The target is a PPOX class F420-dependent oxidoreductase from Chloroflexota.

Target sequence: MSQHTVPTSIQELCMRSGCSHTVLLTSFRRDGRGIGTPVGMMSIDNKLYFMTSTSTWKAKRIAHTPHVQLALCTYQGKVLGPAVDGTALRLMGAKAKQARKWICVGLFGFLMNLFYILRYPGDKTAIYEVSLQSY

Starting minibinder sequence: SEERRRLLQRLSNLVDMGQRALYERKGYEELIAKMAEAVSELRSYLRRNPGDKEMRRKLGALIAMKRIFEKFLARQRAQ

The two are predicted to dock like this:
Amino acid sequence: MSQHTVPTSIQELCMRSGCSHTVLLTSFRRDGRGIGTPVGMMSIDNKLYFMTSTSTWKAKRIAHTPHVQLALCTYQGKVLGPAVDGTALRLMGAKAKQARKWICVGLFGFLMNLFYILRYPGDKTAIYEVSLQSY
Amino acid sequence: SEERRRLLQRLSNLVDMGQRALYERKGYEELIAKMAEAVSELRSYLRRNPGDKEMRRKLGALIAMKRIFEKFLARQRAQ
């Protein structure tokens, strides 16, 4: 399968191990309202991986409600495809370290990590694995 | 402190500029100049606040970011 085409859906992104894309990650408040934030995600082995600071609202929302929705988007958050449901699991220990390496691979991955360091408080990094809901 | 807060906002603005520059493939010279100014301000701040490990880590990241965009600019000019 060609690696030159941009994925058109979250399912297609998940099938392309080693591929990354900006994803509109919708996490939910306790009152059930969803808040979408654009996040870079790396696809490995039919799962999506991302990192954020433990101090972000998305991290706090996921801690309460691990159900999320995912849609491909531009870096500014313009939705490019349909939303799908998933579950975000915070990784710990060796699994988190490995996923961080996957997320930060290559020059662009290294640069994205620098953007992360500059933008967010320097306390703890939260690493997440997202599994898509089976239909 | 107010100085620290202003520096953090400036760093966040530089990230926004960097993301836009990558997407649009332009604006590298202005971004590099603003990063150089921010590096100077961060060094001044850290001389007065040597125990601020968070801002020291950000200084390192900013220097690395600036070097990367300098390489992008050089490559663009060579085309």

Every structure and outcome described here is a model's prediction, not an experimental finding.

## Variant 1: positions 35 and 39

With glutamine in place of Met35 and isoleucine in place of Val39, the binder was predicted to bind about as well as the starting design. Neither helix 2 position touched the target steadily, before or after. Elsewhere, binder Met65 gained contact with target Leu114 and Leu118, while binder Leu11 lost Leu118. The starting design remained the running best.

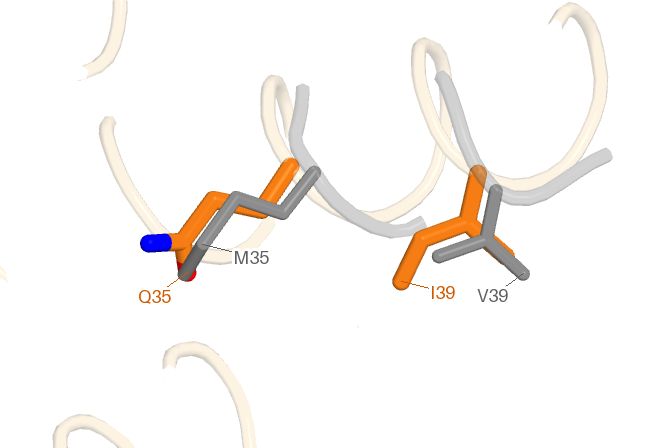
Glutamine in place of Met35 and isoleucine in place of Val39, with old side chains gray and new ones orange; target residues, blue in the close-ups, are too distant to appear here. These views use one predicted model apiece and draw its polar contacts as dashes; the text counts only contacts that most of the models share.

## Variant 2: positions 23 and 61

Valine in place of Tyr23 on helix 1, with arginine in place of Ala61 on helix 3, made a poorer predicted binder. Valine lost the tyrosine's contact with target Tyr75, and arginine lay against target Leu114, Ile117 and Leu118. Binder Leu11, Gln19 and Lys58 also lost some packing. Either removing an aromatic contact or bringing a charge onto a hydrophobic patch could explain the decline.

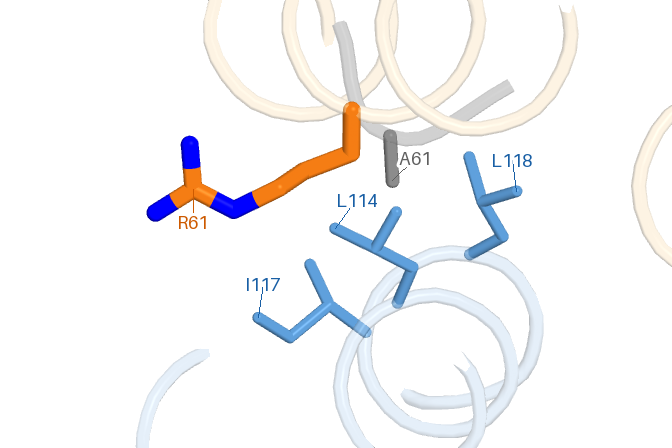
Arginine in place of Ala61, with target Leu114, Ile117 and Leu118.

## Variant 3: positions 12 and 58

Leucine in place of Ser12 and tyrosine in place of Lys58 were together expected to hurt greatly. Ser12 had hydrogen-bonded to target Arg119, and Lys58 to the target backbone at Ile117, Leu118 and Tyr120. The variant could not be placed reliably on the target, so its contacts were unknown. Lost polar anchoring was a plausible cause, since leucine's side chain cannot hydrogen-bond and tyrosine is a poor substitute for lysine's flexible, charged tip.

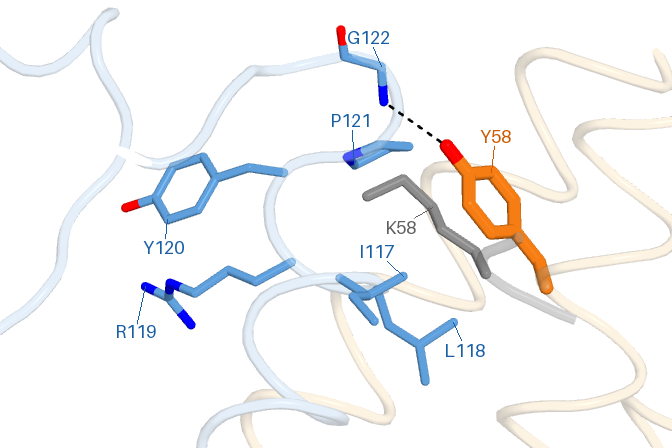
Tyrosine in place of Lys58, with the target stretch from Ile117 to Gly122.

## Variant 4: positions 57 and 72

Isoleucine in place of Arg57 and glycine in place of Phe72, both on helix 3, left predicted binding about the same. Isoleucine removed a positive charge near target Arg100 but only grazed target Ile117, on which the arginine had rested. Glycine gave up the ring's contacts with target Leu107 and Leu111. Relief of repulsion may have offset the lost packing, or neither may have mattered much.

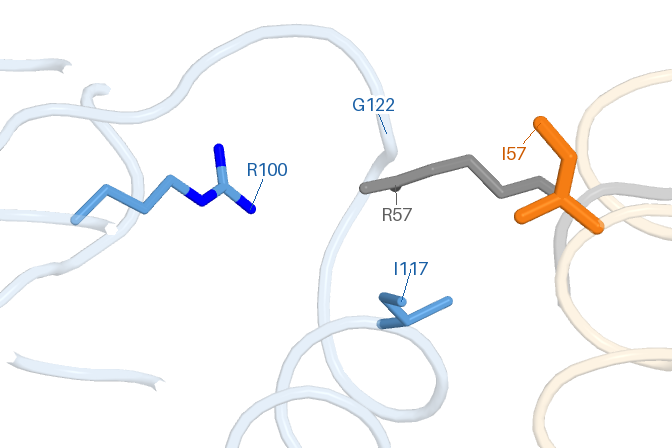
Isoleucine in place of Arg57, with target Arg100, Ile117 and Gly122.

## Variant 5: position 11

The variant with tyrosine in place of Leu11 was predicted to bind far worse. This helix 1 leucine had lain against target Leu118, and with tyrosine no dependable bound arrangement emerged. The single substitution was responsible, perhaps because a larger ring with a polar hydroxyl did not fit the space between the binder's helices and the target.

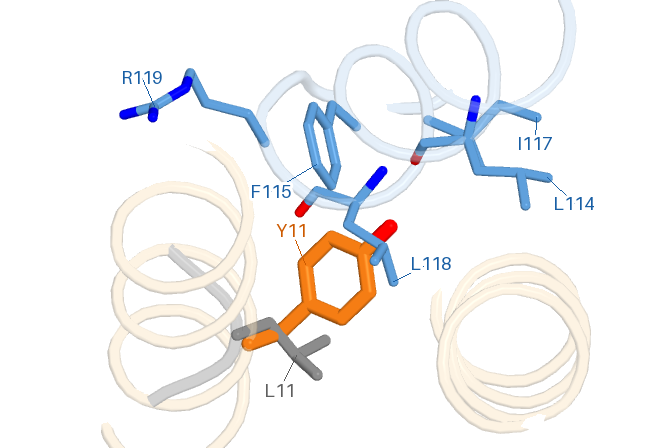
Tyrosine in place of Leu11, overlaid on the earlier design's pose, with target Leu114, Phe115, Ile117, Leu118 and Arg119.

## Variant 6: position 75

Lysine in place of the binder's Arg75 was expected neither to help nor to hurt. The substitution kept a positive charge near the end of helix 3, where neither side chain made lasting contact with the target.

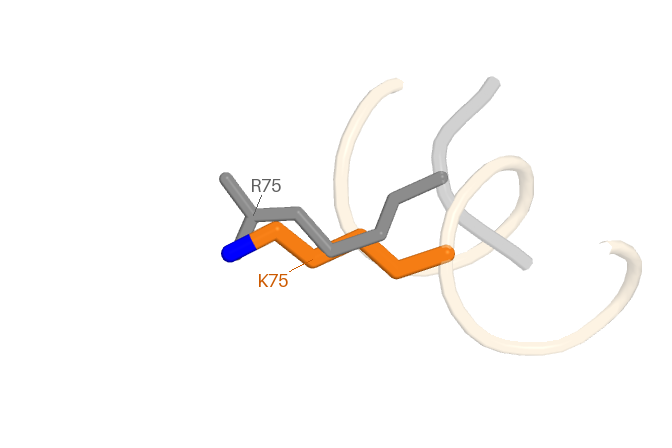
Lysine in place of binder Arg75, with no target residue near enough to show.

## Variant 7: positions 68 and 69

Leucine in place of Ile68 and tryptophan in place of Phe69 gave a comparable predicted binder. Leucine kept target Leu107 and Leu111 but lost Phe110, while tryptophan met target Leu111 and Phe115 as phenylalanine had. Binder Leu22 lost its contact with Phe115. This part of helix 3 seemed to tolerate other hydrophobic shapes, but the starting design stayed the running best.

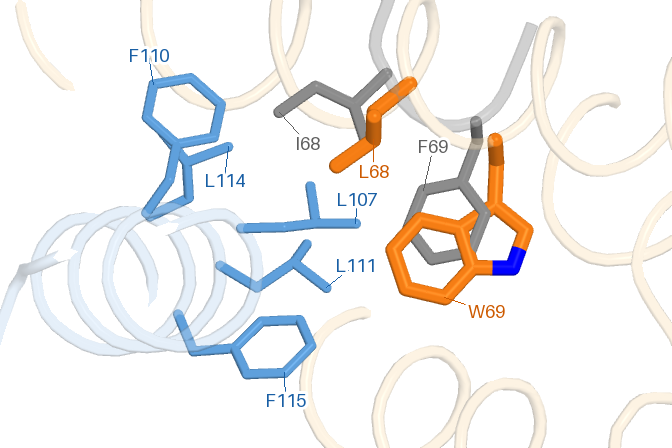
Leucine in place of Ile68 and tryptophan in place of Phe69, with target Leu107, Phe110, Leu111, Leu114 and Phe115.

## Variant 8: positions 54 and 61

With aspartate in place of Glu54 and methionine in place of Ala61, the design was predicted to bind better. Glutamate had only brushed the target loop from Tyr120 to Gly122, whereas the shorter aspartate hydrogen-bonded to the Gly122 backbone. Methionine kept alanine's contacts with target Ile117 and Leu118 and also reached Leu114, as suits a flexible, nonpolar chain.

On helix 1, binder Tyr23 gained target Phe108 and binder Glu24 formed a hydrogen bond to target Tyr75, although binder Leu11, Gln19 and Leu22 lost some packing. Neither substitution could be credited alone, and both were carried into the new running best.

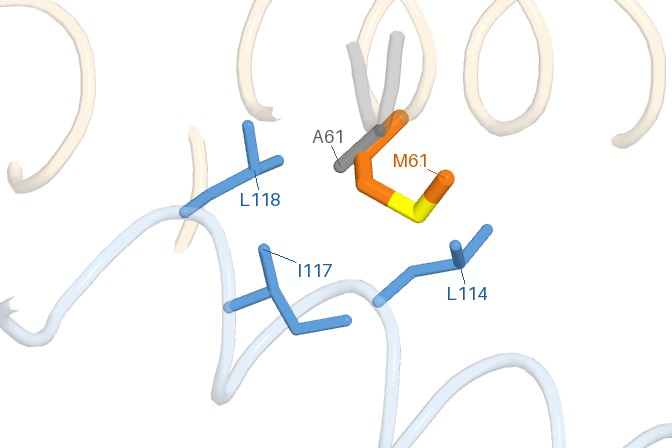
Methionine in place of Ala61, with target Leu114, Ile117 and Leu118.

## Variant 9: positions 19 and 71

Lysine in place of Gln19 on helix 1, with glycine in place of Lys71 on helix 3, made a better predicted binder. Lys19 lay against target Phe115 as glutamine had, and it brought a positive charge near target Arg119, which would ordinarily be unfavorable. Position 71 had no stable contact in either form. The contacts did not explain the gain. Both substitutions joined the running best.

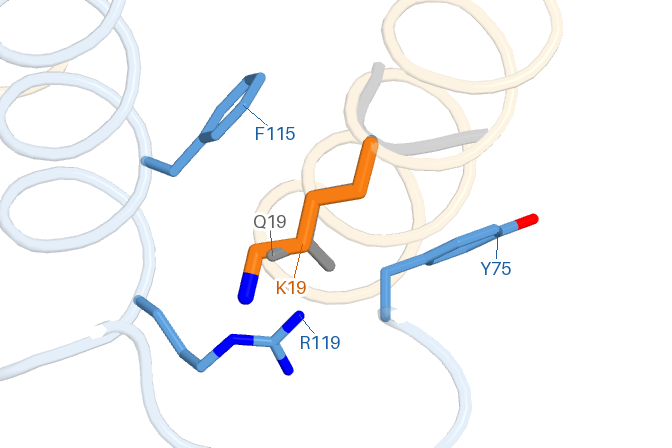
Lysine in place of Gln19, with target Tyr75, Phe115 and Arg119.

## Variant 10: positions 15 and 61

Tyrosine in place of Val15 and phenylalanine in place of Met61 were expected to hurt. Both positions lost target Leu118, although the tyrosine picked up target Tyr116. Binder Lys19 shifted from target Phe115 to Tyr75 and Met112, and binder Arg57 came off target Ile117. The rigid rings may have been too bulky for the middle of the interface, displacing the helices.

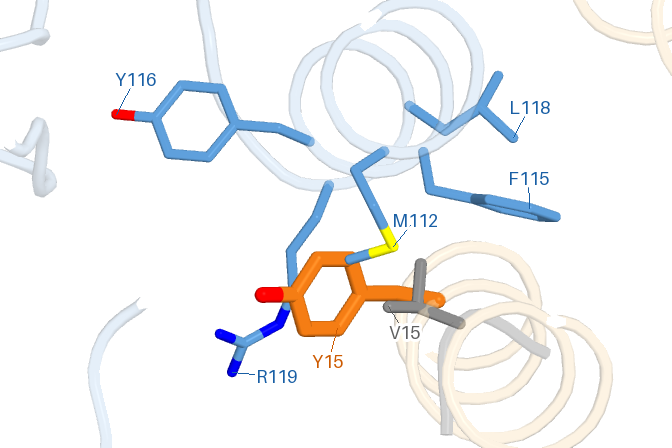
Tyrosine in place of Val15, with target Met112, Phe115, Tyr116, Leu118 and Arg119.

## Variant 11: positions 12 and 15

Tyrosine in place of Ser12 and leucine in place of Val15 produced a much poorer predicted binder. In the running best, Ser12 hydrogen-bonded to target Arg119 and Val15 nestled against target Phe115, Leu118 and Arg119. The variant's position on the target was too uncertain to interpret. Enlarging side chains a helical turn apart may have crowded this close approach.

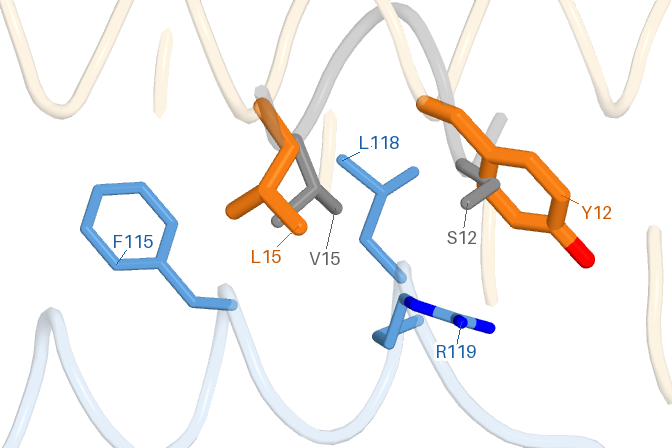
Tyrosine in place of Ser12 and leucine in place of Val15, with target Phe115, Leu118 and Arg119.

## Variant 12: position 23

With phenylalanine in place of Tyr23, the design was predicted to bind worse. The ring still met target Tyr75 and Phe108, and binder Arg20 and Ala64 gained contact with target Tyr75 and Leu114, respectively. Only a hydroxyl had been removed, and no hydrogen bond had been seen for it, so the contacts left the decline unexplained.

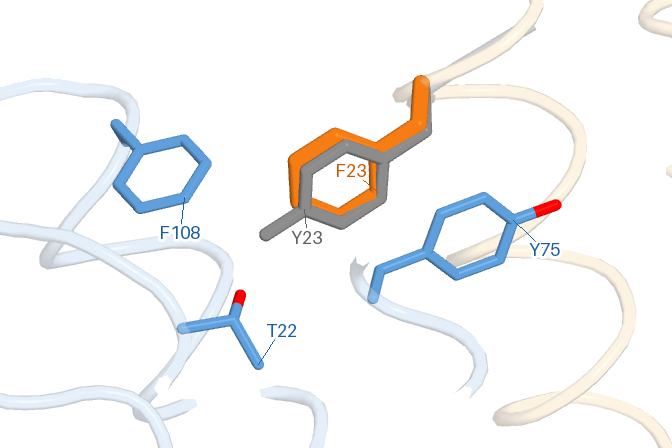
Phenylalanine in place of Tyr23, with target Thr22, Tyr75 and Phe108.

## Variant 13: position 31

Phenylalanine in place of Leu31, on helix 2, was expected to help. Leucine had made no steady target contact, and the ring only just reached target Phe115. On helix 3, binder Met65 gained target Leu114 and Leu118, binder Met61 lost Leu118, and binder Arg57 came near the like charge of target Arg100. With so little direct contact, the benefit may have come from repacking within the helical bundle. This variant became the running best.

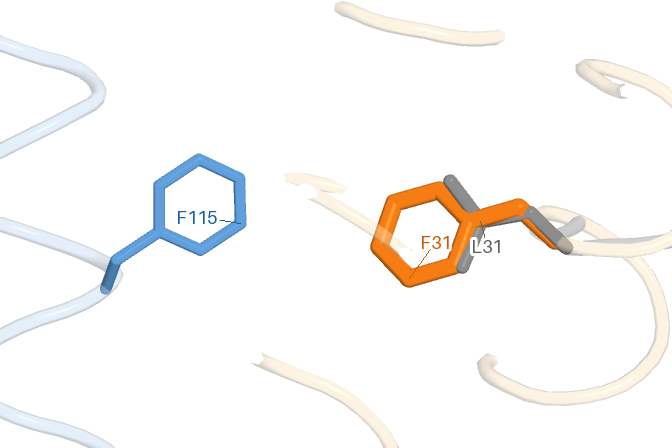
Phenylalanine in place of Leu31, with target Phe115.

## Variant 14: positions 15 and 23

The variant with methionine in place of Val15 and histidine in place of Tyr23 was predicted to bind far worse. Methionine kept valine's partners, while histidine held target Tyr75 but lost Phe108. The hydrogen bonds from binder Glu24 to target Tyr75 and from binder Asp54 to target Gly122 disappeared, though binder Met61 and Phe69 gained some packing. Losses at both ends of the interface suggested that the whole binder had shifted, which either substitution could have caused.

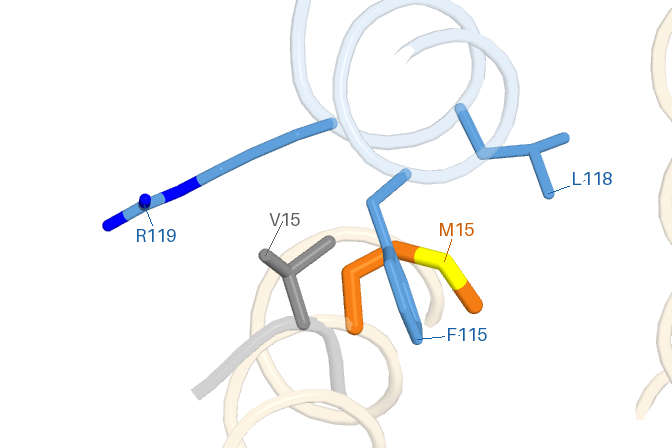
Methionine in place of Val15, with target Phe115, Leu118 and Arg119.

## Variant 15: positions 23 and 61

Phenylalanine in place of Tyr23 and alanine in place of Met61 made no clear difference to predicted binding, and the running best stood. Phenylalanine kept target Tyr75 and Phe108. Alanine touched target Ile117 and Leu118 where methionine had touched Leu114 and Ile117, and binder Lys58 added packing against Ile117. Since phenylalanine alone had been unfavorable in variant 12, its effect apparently depended on the rest of the binder. Methionine at 61 did not appear essential.

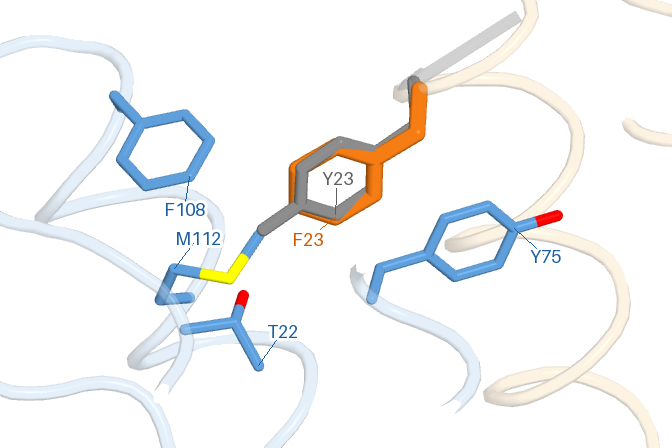
Phenylalanine in place of Tyr23, with target Thr22, Tyr75, Phe108 and Met112.

## Variant 16: positions 24 and 58

Histidine in place of Glu24 and arginine in place of Lys58 gave a far poorer predicted binder. Histidine preserved the hydrogen bond to target Tyr75. Arginine bonded to the target backbone at Leu118 and Tyr120 instead of Ile117 and Tyr120, and it lost lysine's packing against Leu118. Its broad, flat tip may have fitted this helix end less well despite the same charge, though a cost from histidine could not be excluded.

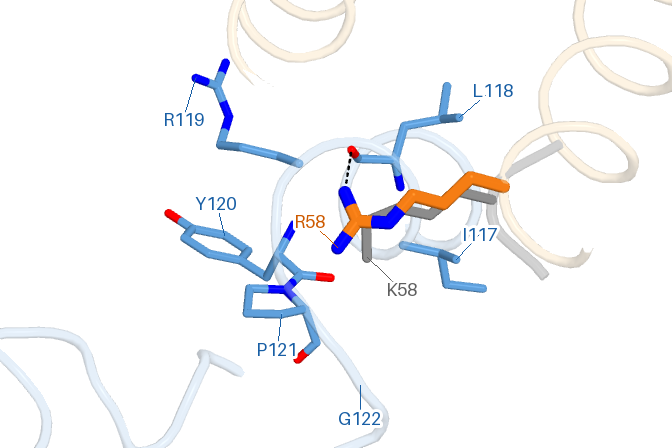
Arginine in place of Lys58, with the target stretch from Ile117 to Gly122.

## Variant 17: positions 11 and 62

Methionine in place of Leu11, together with lysine in place of Leu62, was expected to hurt severely. In the running best, Leu62 sat against target Leu118 and Leu11 skimmed it. No trustworthy placement was found for the variant. Burying lysine's charge beside a target leucine was a likely cost, but position 11 had already proved sensitive on its own.

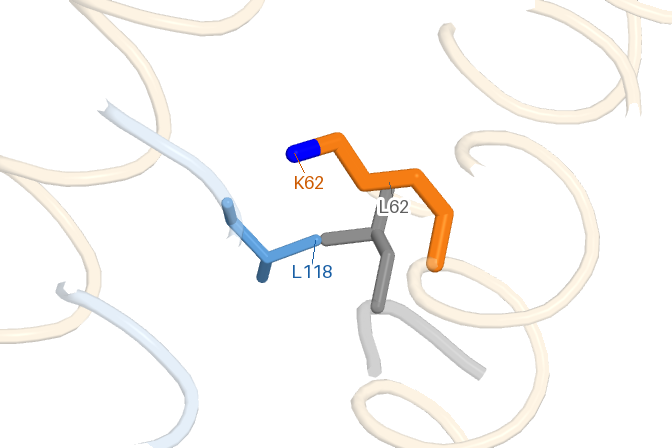
Lysine in place of Leu62, with target Leu118.

## Variant 18: position 67

With lysine in place of Arg67, the design was predicted to bind much like the running best. Neither side chain engaged the target steadily from this helix 3 position, and the charge was conserved. The substitution was not kept.

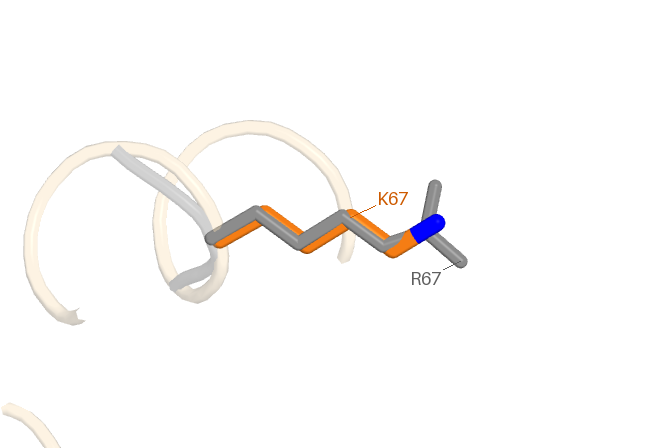
Lysine in place of Arg67, with no target residue close enough to draw.

## Variant 19: position 9

Glutamate in place of Gln9 left predicted binding essentially unchanged. It added a negative charge early in helix 1, where neither residue had a lasting target partner, which probably explained the indifference. It was not carried forward.

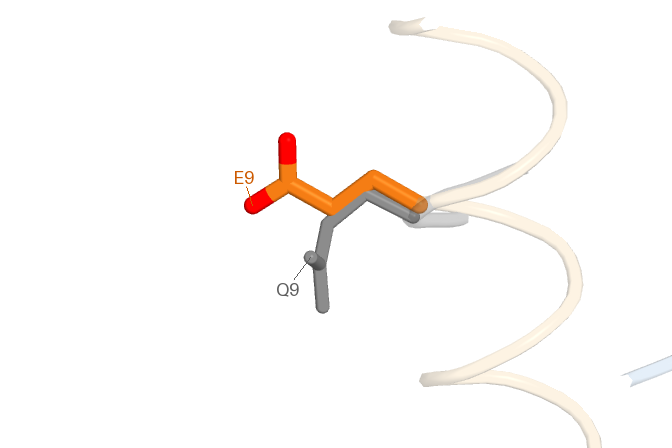
Glutamate in place of Gln9, with no target residue near enough to appear.

## The final design

The best design overall was variant 13, which was predicted to bind far better than the start and had a confidently modelled interface. It carried lysine in place of Gln19, phenylalanine in place of Leu31, aspartate in place of Glu54, methionine in place of Ala61 and glycine in place of Lys71.

Final sequence: SEERRRLLQRLSNLVDMGKRALYERKGYEEFIAKMAEAVSELRSYLRRNPGDKDMRRKLGMLIAMKRIFEGFLARQRAQ

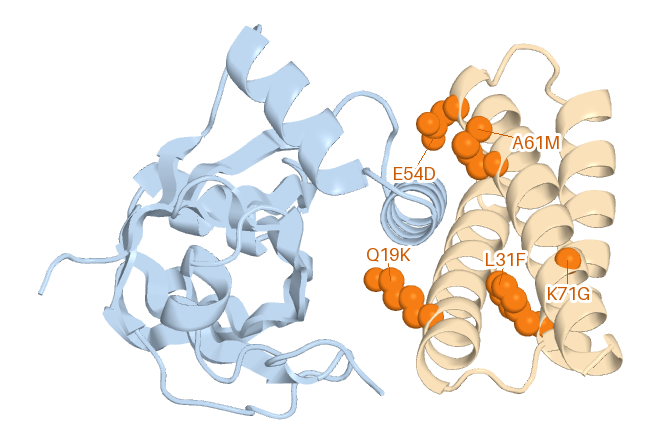
The final complex, with the target pale blue, the binder pale orange and side chains that differ from the start as orange spheres.

## What this target wants from a binder

The predictions favored a nonpolar face on binder helices 1 and 3 covering the target's helical patch from Leu107 to Leu118. Binder Val15, Leu62 and Met65 gathered around target Leu118, with binder Leu11 nearby, and aliphatic side chains seemed to suit this center, particularly a compact one at 15. Position 61 accepted methionine or alanine. Binder Leu22, Ile68, Phe69 and Phe72 extended the cover, and the variants at 68, 69 and 72 were tolerated. Phenylalanine at 31 was the only substitution predicted to help on its own.

Around the patch, the favored design placed Ser12 and Asp16 against target Arg119, Lys58 and Asp54 against the target backbone from Ile117 to Gly122, and Glu24 against target Tyr75. At binder position 23, an aromatic ring spanned target Tyr75 and Phe108, with tyrosine the safest choice.

The predictions argued against tyrosine at 11, larger residues at 12 and 15, replacing Lys58, a positive charge at 61 or 62, and phenylalanine at 61. All but the first of these cautions came from paired substitutions, so the blame on any one position remained an inference.